User: One phenylalanine on this target stands out, because the starting binder reaches it from both of its helices. The target is a radical SAM protein, or perhaps one domain of it.
Target sequence: MRISELWLDRQFEFSERHGISVPCLDKDWDDLDHEQQSAILSRWEMIRGGIPDHIMRFEAKIRIKQQQLFEEDDFVRSCTINGEIADLASRINDLNIWFRTQQELDDESKMHIG
Starting binder: MSKLAASALRAFIERKSLDPKLSLFQDYVRVALVKFKKFLEKAKSPEMKEKIREEIEKVKRFYREFSKFLEELRREAQ

Structure prediction before any mutation:
Amino acid sequence: MRISELWLDRQFEFSERHGISVPCLDKDWDDLDHEQQSAILSRWEMIRGGIPDHIMRFEAKIRIKQQQLFEEDDFVRSCTINGEIADLASRINDLNIWFRTQQELDDESKMHIG
Amino acid sequence: MSKLAASALRAFIERKSLDPKLSLFQDYVRVALVKFKKFLEKAKSPEMKEKIREEIEKVKRFYREFSKFLEELRREAQ
Repeated sequence: MRISELWLDRQFEFSERHGISVPCLDKDWDDLDHEQQSAILSRWEMIRGGIPDHIMRFEAKIRIKQQQLFEEDDFVRSCTINGEIADLASRINDLNIWFRTQQELDDESKMHIG
Repeated sequence: MSKLAASALRAFIERKSLDPKLSLFQDYVRVALVKFKKFLEKAKSPEMKEKIREEIEKVKRFYREFSKFLEELRREAQ
């Protein structure tokens, strides 16, 4: 295998906001050779496979915060909880986009750059 | 990964992700609006009432944007 683990790691960037690594390529997809393209696709498929579990965890956090909002009697704390739910929902939307977009690329052999 | 496997995974995620998320966020909006409307009923000062109305508008804006996003995803899935 000519692809080093260090080189492959550099083709991804960890997103703390979403809890996953996403592609951040050194050069355009079409400028990569077949072995490089294959290695990136293989790792991305592993990462994408975990997206549904990450979404489920964010949804579980939203359900907890919804109950907290229902029980909260202080206006300022209620506003804080409200903002936290909106942020979690935004993370879920981003993960859905990334997961759905990549499914449409397998026949065209294209990779979205993060 | 085969074309059939990718398509099946996409269809599974679409069913689970879209329908449960709509219900989840509809419940959030309902709970939030009820909560902040109760704060509005109890508020005594015009300044506090305005702050509460601003928060209610944030919840309404969230739901409008989320509903628009979900509709876009449904069109792409067809």
What is that residue doing, and what surrounds it?

Model: It is target F75. Binder F36 and F39 on helix 1 meet it, as do M48, K51 and I52 on helix 2. Beside it, target L69, F70, C79, I85 and A89 offer greasy surface, with the polar N82 among them. Charged residues lie further out: target E59 near binder K21, and target R100 near binder L73. Nothing here is measured: the structures are modelled, and every verdict on binding comes from a computed prediction about the interface.

User: Then the starting binder is the first running best. Take two edits on helix 1, Y28L and K35R. True or false: with both, the binder is predicted to bind less well than the running best.

Model: True; it is predicted to bind far less well. In the running best, Y28 lies against target Q66, L69, N82 and I85 and hydrogen-bonds to N82. K35 lies against L69 and F70, and its side chain hydrogen-bonds to the backbone of F70 and E72. The model finds no reliable placement for the edited binder, so there are no new contacts to compare. Leucine cannot make Y28's hydrogen bond, which may contribute, but the two edits can't be separated here.

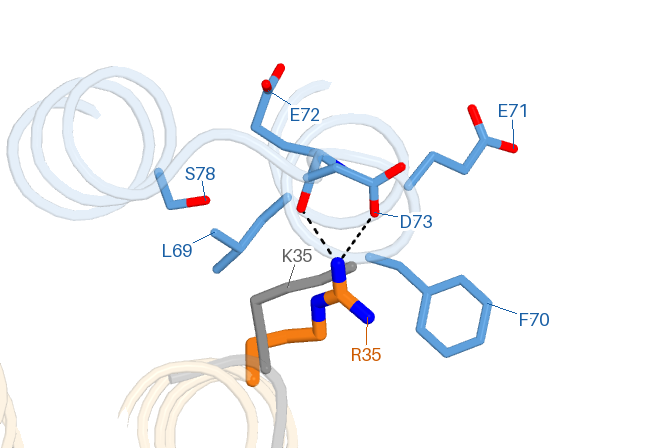
Close-up of K35R near target L69, F70 and E72, with the old side chain gray, the new one orange and the target's residues blue. Only one of the repeated predictions is pictured each time, with dashes for its possible hydrogen bonds; the text goes by what most predictions agree on, which may be fewer bonds.

User: So the starting binder remains the reference. What's the predicted verdict on K35R again, now paired with F66Y on helix 2?

Model: Unfavourable, with weaker predicted binding. R35 keeps target F70 and the backbone of E72, and adds a salt bridge with D73. It loses L69 and the hydrogen bond to the backbone of F70. F66 has no steady contact beforehand, and Y66 only grazes I92. The binder also settles differently, and L73 lets go of R100. Arginine keeps lysine's charge but is bulkier, which may be why it fits less neatly, though F66Y could share the blame.

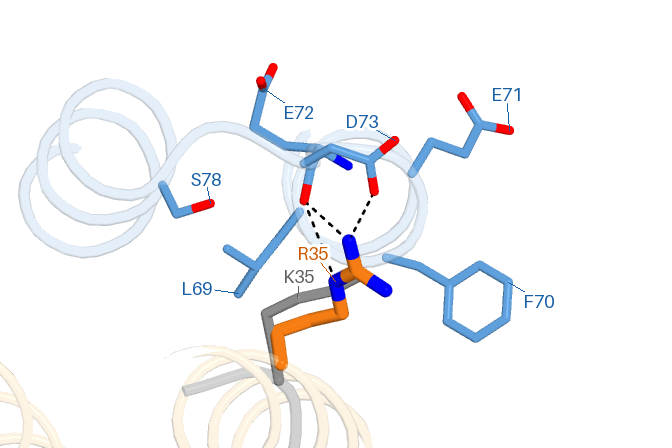
Close-up of K35R beside target F70, E72 and D73.

User: The reference hasn't moved, then. Next come A6L, near the start of helix 1, and F66T on helix 2. Is this candidate predicted to be worse at binding than the running best?

Model: No, they're predicted to be comparable. Neither A6 nor L6 has a steady target contact. F66 has none either, and T66 merely brushes target N93. With so little touching the target before or after, a small effect is unsurprising. The candidate is not carried forward.

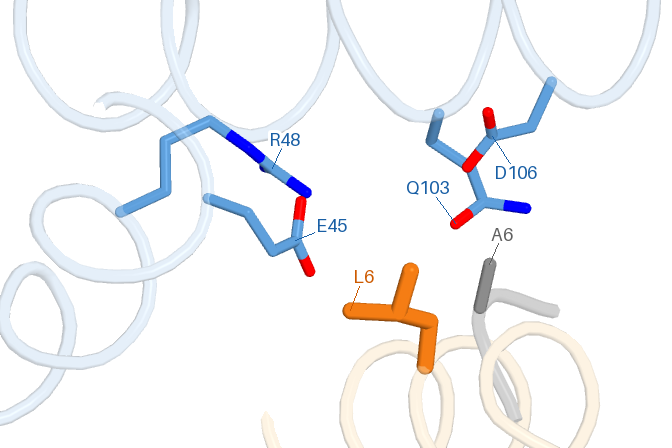
Close-up of A6L, with target E45, R48, Q103 and D106 drawn.

User: Still measuring against the starting binder, consider R10K on helix 1 with E55R on helix 2. Does this candidate gain or lose predicted affinity?

Model: It loses a great deal of predicted affinity. E55 rests against target C79 and hydrogen-bonds to N82, while R10 has no steady contact. The model can't place the edited binder reliably, so the new contacts are unknown. R10K keeps its charge, whereas E55R reverses one and brings a longer side chain. That makes E55R the likelier cause, but the pair doesn't prove it.

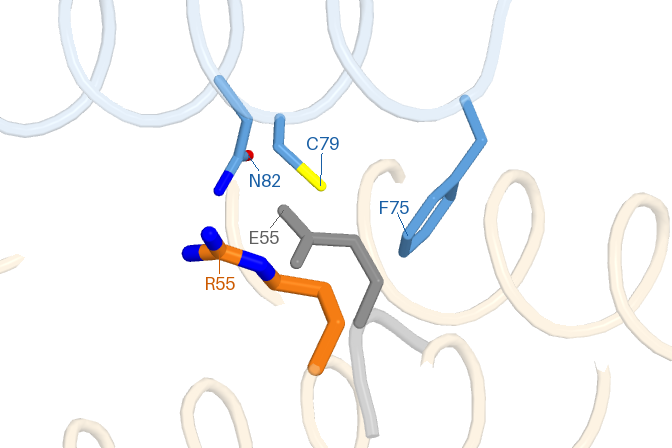
Close-up of E55R near target F75, C79 and N82.

User: The starting binder stays in place. Now two tyrosines: K21Y on helix 1 and E55Y on helix 2. How is this candidate predicted to bind compared with the running best?

Model: It is predicted to bind more weakly than the reference. K21 begins with a salt bridge to target E59; Y21 touches E59 and I92 but loses that charge pairing. Y55 looks busy, meeting F75 and C79 and hydrogen-bonding to N82 and to the backbone of C79. Yet the binder shifts, and Y28 loses L69, K35 loses F70 and K51 loses F75. Two bulky rings may force that shift, so good local contacts don't guarantee a good overall fit.

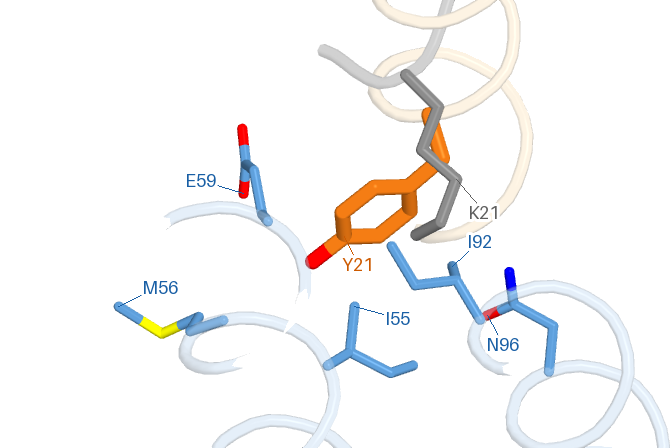
Close-up of K21Y near target E59, I92 and N96.

User: Back to the starting binder once more, with neighbouring edits on helix 1, P20G and K21Q. What consequence do they have for predicted binding?

Model: Predicted binding becomes much stronger, and this candidate becomes the running best. K21 gives up its salt bridge with target E59. In return, Q21 lies against I55 and I92 and hydrogen-bonds to N96. P20 has no steady contact, and G20 just grazes E59. Elsewhere, E14 now meets F99 and F66 meets A89, although R10 comes near the like-charged R48. An uncharged polar side chain may suit this mixed patch better than lysine, but P20G could matter as much.

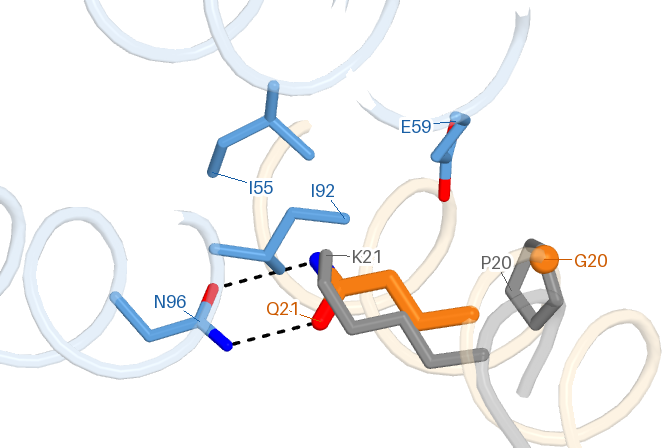
Close-up of P20G and K21Q near target I55, E59, I92 and N96.

User: So G20 and Q21 are carried forward. Add S17R on helix 1 and K51L on helix 2. True or false: the binder is now predicted to bind less well than the running best.

Model: False; it is predicted to bind about as well. S17 grazes target I55 and E59, and R17 grazes I55 and F99. Both K51 and L51 rest against F75, where a greasy side chain is a natural partner for the ring. Q21 gains a hydrogen bond to E59 and F66 reaches S90. Against that, I13 loses P52, Q21 loses I55 and F25 loses I62. The running best stays.

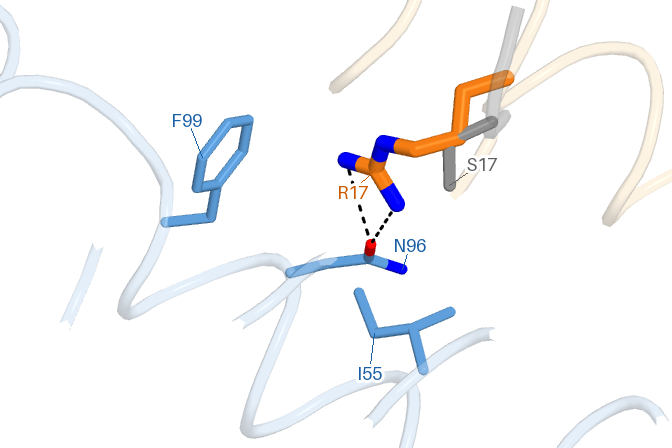
Close-up of S17R near target I55, N96 and F99.

User: Keeping G20 and Q21, try Y28V and F39Q, both on helix 1. What's the predicted verdict?

Model: Neutral; predicted binding is about unchanged. Y28 contacts target Q66 and I85 and hydrogen-bonds to N82. V28 loses that bond and only skims I62, Q66 and I85. F39 touches D73, D74, F75 and S78; Q39 keeps F75 and hydrogen-bonds to S78 and to the backbone of D73. K35 also gains a salt bridge with D73. The new polar contacts may offset what the tyrosine gives up, so this doesn't show that Y28 is dispensable.

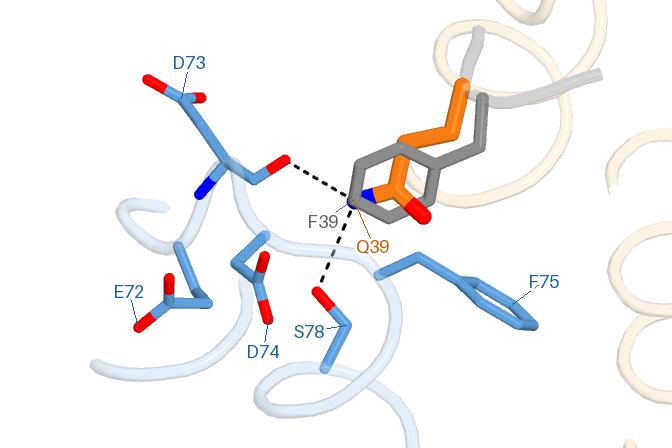
Close-up of F39Q near target D73, F75 and S78.

User: With the running best unchanged, take Y28N on helix 1 and A77L near the end of helix 2. Is this candidate predicted to be worse at binding?

Model: Yes, far worse. N28 still touches target Q66 and I85 but loses Y28's hydrogen bond to N82. A77 only grazes R100, and L77 has no steady contact. Further along helix 1, I13 loses P52, and E14 loses both its contact and its salt bridge with R100. Asparagine swaps an aromatic ring for a small polar group beside I85, a plausible cause, but A77L is not yet cleared.

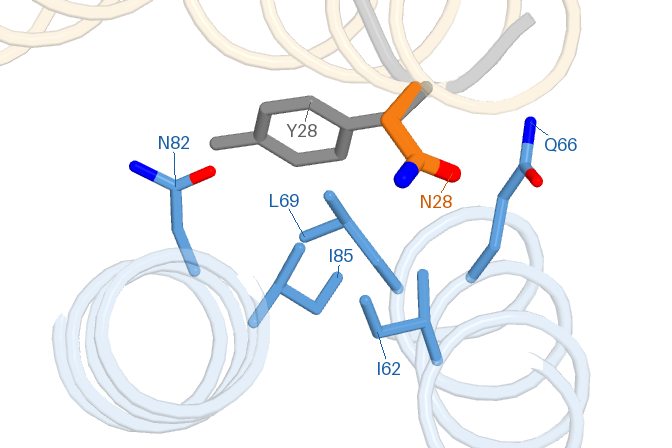
Close-up of Y28N near target Q66, N82 and I85.

User: Then test A77L with a different partner, E76Q, again on the running best with G20 and Q21. Does this candidate gain or lose predicted affinity?

Model: Neither; predicted affinity is roughly conserved. E76 has a salt bridge with target R100, and Q76 replaces it with a hydrogen bond. L77 skims R100 much as A77 does. Glutamine is still polar, which may be enough for R100. The result also suggests that A77L is tolerable, which shifts suspicion in the previous pair towards Y28N.

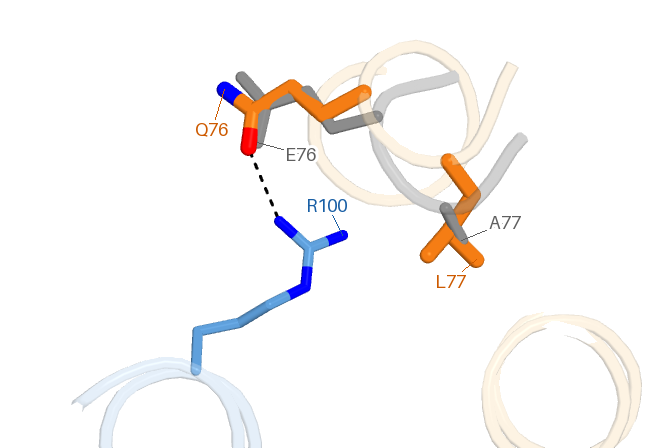
Close-up of E76Q and A77L near target R100.

User: That candidate isn't adopted, so the reference is the same. Now Q21N on helix 1 and F66K on helix 2. How is this one predicted to bind?

Model: It is predicted to bind about as the reference does. Q21 touches target I55 and I92 and hydrogen-bonds to N96. N21 is shorter and loses both greasy contacts, but hydrogen-bonds to E59 as well as N96. F66 contacts A89 and N93; K66 keeps A89 and hydrogen-bonds to S90. I13 loses P52 and F25 loses I62. New polar contacts may balance the lost greasy ones.

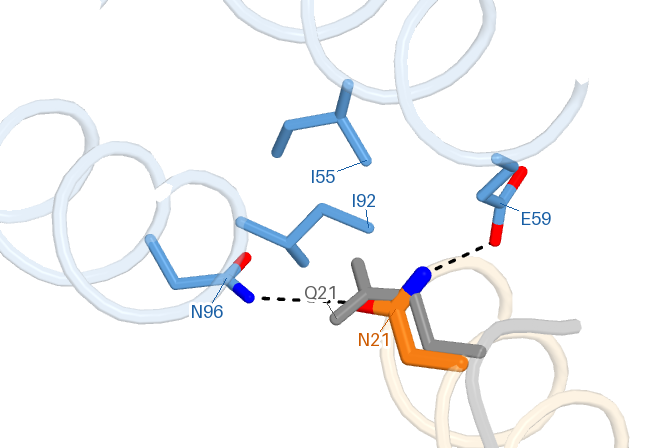
Close-up of Q21N near target I55, E59, I92 and N96.

User: G20 and Q21 still define the running best. What consequence do F66Y and L73E, both on helix 2, have for predicted binding?

Model: Almost none; predicted binding is about unchanged. F66 gives up target A89 and N93, while Y66 rests against S90. L73 contacts N96 and R100, with a hydrogen bond from its own backbone to R100. E73 keeps R100 and forms a salt bridge with it, as opposite charges can. L24 loses its backbone hydrogen bond to Q66, and Y28 loses Q66. Since F66Y is tolerated here, K35R looks the likelier culprit in their earlier pairing, though the surrounding binder has changed since.

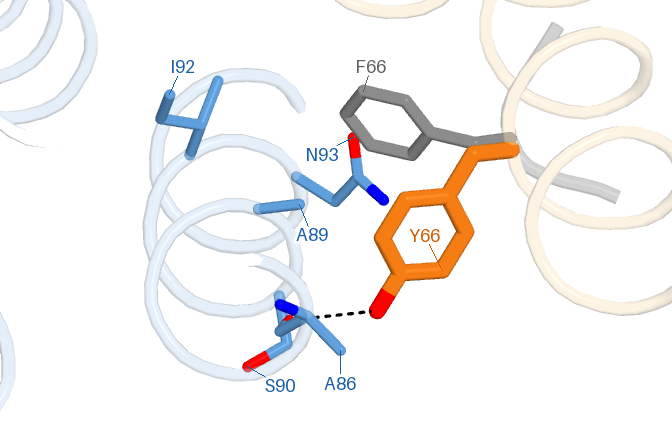
Close-up of F66Y near target A89, S90 and N93.

User: From the same running best, take L18M on helix 1 and E76V on helix 2. True or false: this candidate is predicted to bind less well.

Model: True; it is predicted to bind less well. L18 grazes target N96, and M18 moves against R100. E76 loses its salt bridge with R100, and V76 only skims R100 and E104. K35 gains a salt bridge with D73, but I13 loses P52, Q21 loses I55 and F66 loses A89. Valine has no polar group to offer R100, unlike the tolerated glutamine, but L18M may contribute.

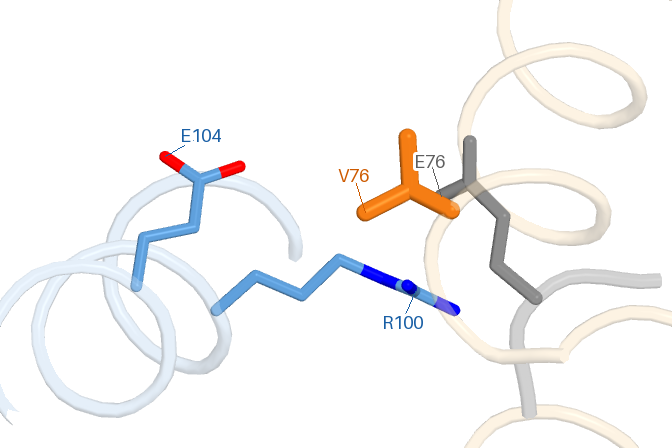
Close-up of E76V near target R100 and E104.

User: The reference holds. What's the predicted verdict on F62W with E76R, both on helix 2?

Model: Unfavourable, with weaker predicted binding. W62 keeps the same target neighbours as F62, A86 and A89. E76 swaps its salt bridge with R100 for an arginine close to that like-charged residue, although R76 pairs with E104 instead. I13 loses P52, Q21 loses I92 and E55 loses F75. Repulsion at R100 is a reasonable suspect, but the bulkier tryptophan can't be ruled out.

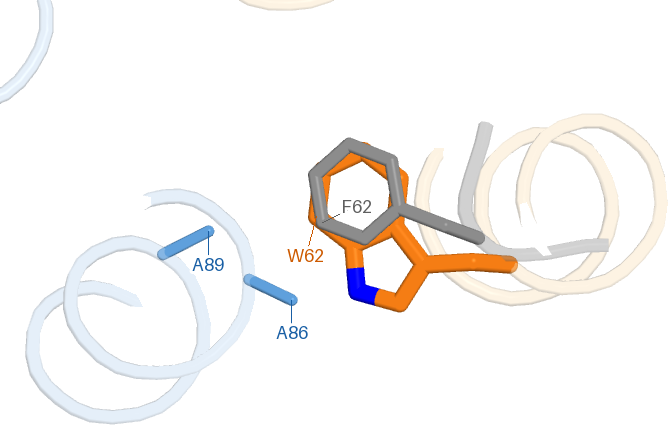
Close-up of F62W near target A86 and A89.

User: Still with G20 and Q21 as the reference, try F69K and E76Y on helix 2. Is this candidate predicted to be worse at binding than the running best?

Model: No, they're predicted to be comparable. F69 rests against target N93 and I97, while K69 merely brushes N93. E76 loses its salt bridge, and Y76 just grazes R100. F66 also loses N93. The contacts thin out without a predicted penalty, and they don't explain why. At least in this pair, the salt bridge from position 76 isn't essential.

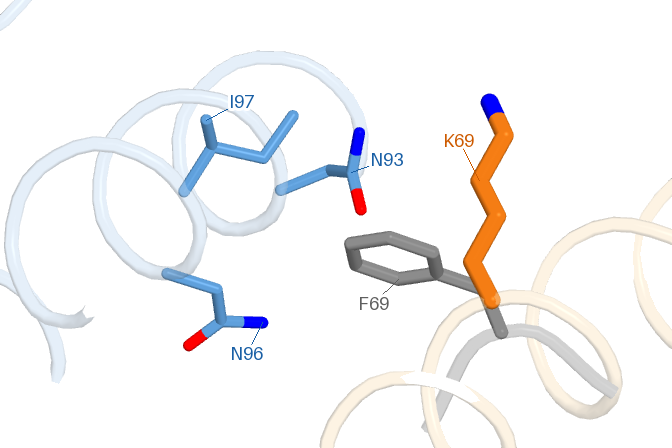
Close-up of F69K near target N93, N96 and I97.

User: The running best carries on unchanged. Next are two conservative edits on helix 1, F25Y and V31I. Does this candidate gain or lose predicted affinity?

Model: It gains predicted affinity, plainly though not hugely, and becomes the running best. F25 touches target I62 and A89, and Y25 keeps only A89. V31 and I31 both rest against F70. F66 gains S90, while E14 loses its packing against R100 and E55 loses F75. The listed contacts don't account for the gain. Isoleucine's extra bulk beside F70 may help, but neither edit can be credited alone.

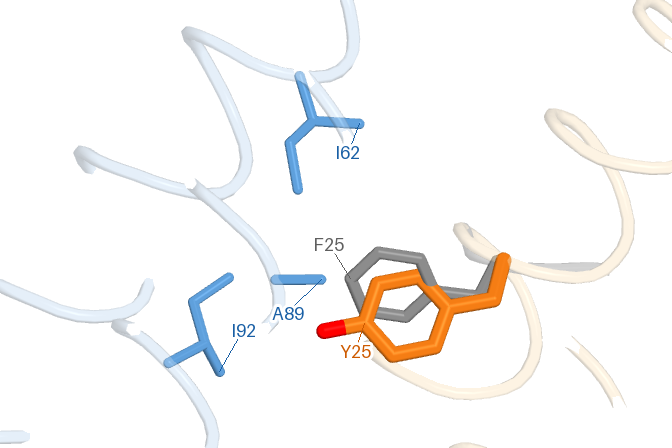
Close-up of F25Y near target I62, A89 and I92.

User: So Y25 and I31 now join G20 and Q21. On that binder, take E14D and F36V, both on helix 1. How is this candidate predicted to bind?

Model: It is predicted to bind about as the reference does. D14 keeps E14's contact with target F99 and its salt bridge with R100, as the shared negative charge allows. F36 touches F75, S78, C79 and N82, whereas V36 only skims F75 and N82. E55 gains F75, but E76 loses its salt bridge with R100. The contact at F75 from E55 may partly cover for the smaller valine.

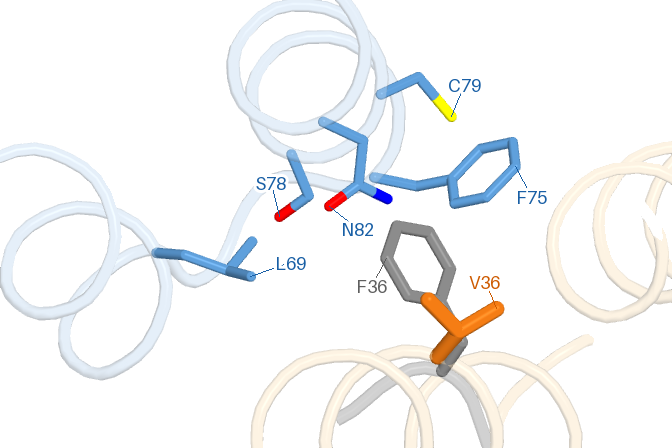
Close-up of F36V near target F75, S78, C79 and N82.

User: Keeping all four carried edits as the reference, change L18T and G20A on helix 1. What consequence does this have for predicted binding?

Model: Little or none; predicted binding is about unchanged. L18 grazes target N96 and G20 grazes E59, while T18 and A20 have no steady contact. Q21 gains contact with E59 and a hydrogen bond to it, and I31 reaches L69. The edited side chains have little contact to lose, which fits the result. The candidate isn't carried forward.

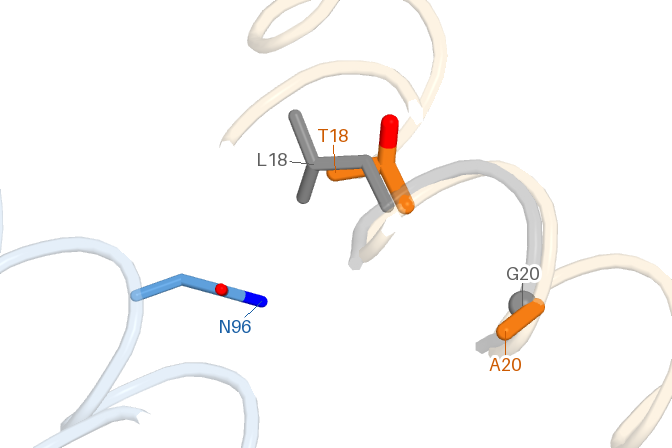
Close-up of L18T and G20A near target N96.

User: Which binder stands as the overall best, then?

Model: The one carrying P20G, K21Q, F25Y and V31I, predicted to bind far better than the starting binder.
Final binder: MSKLAASALRAFIERKSLDGQLSLYQDYVRIALVKFKKFLEKAKSPEMKEKIREEIEKVKRFYREFSKFLEELRREAQ

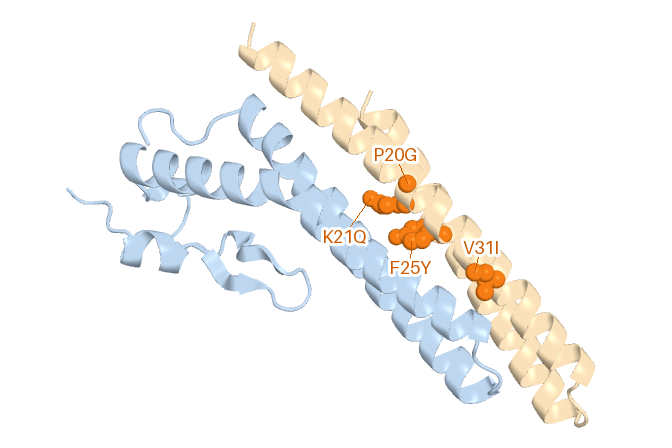
The whole final complex, with the target pale blue, the binder pale orange and the side chains that differ from the start shown as orange spheres.

User: What does this target want from a binder?

Model: The predictions favor a greasy two-helix face against target L69, F70, F75, C79 and A89, with polar groups placed precisely among it. On helix 1, they favor keeping Y28 beside Q66, N82 and I85: leucine and asparagine sit in much weaker pairs, though valine holds up alongside F39Q. They favor lysine at 35, whose side chain reaches the backbone of F70 and E72; both pairs containing arginine there do worse. Position 21 seems to suit an uncharged polar side chain, glutamine or asparagine, near E59 and N96. Tyrosine at 25 and isoleucine at 31 are favored only as a pair.

On helix 2, the predictions favor glutamate at 55, near C79 and N82, since the pairs with arginine or tyrosine there lose out. At 76, facing R100, a polar side chain seems safest: glutamate, glutamine and tyrosine hold up, while the pairs with valine or arginine do worse. F62 is best left alone, as its only tested replacement, tryptophan, arrives in a weaker pair.

Other contacts look more forgiving. Positions 36, 39, 51, 66, 69 and 73 each accept a quite different side chain in at least one pair without a clear predicted loss, even though several of them touch F75 or R100. What to avoid, then, is disturbing Y28, K35 or E55, placing a positive charge at 76, or judging an edit by its own new contacts while the rest of the binder shifts. Because every candidate changes two positions, these remain leads to test one edit at a time.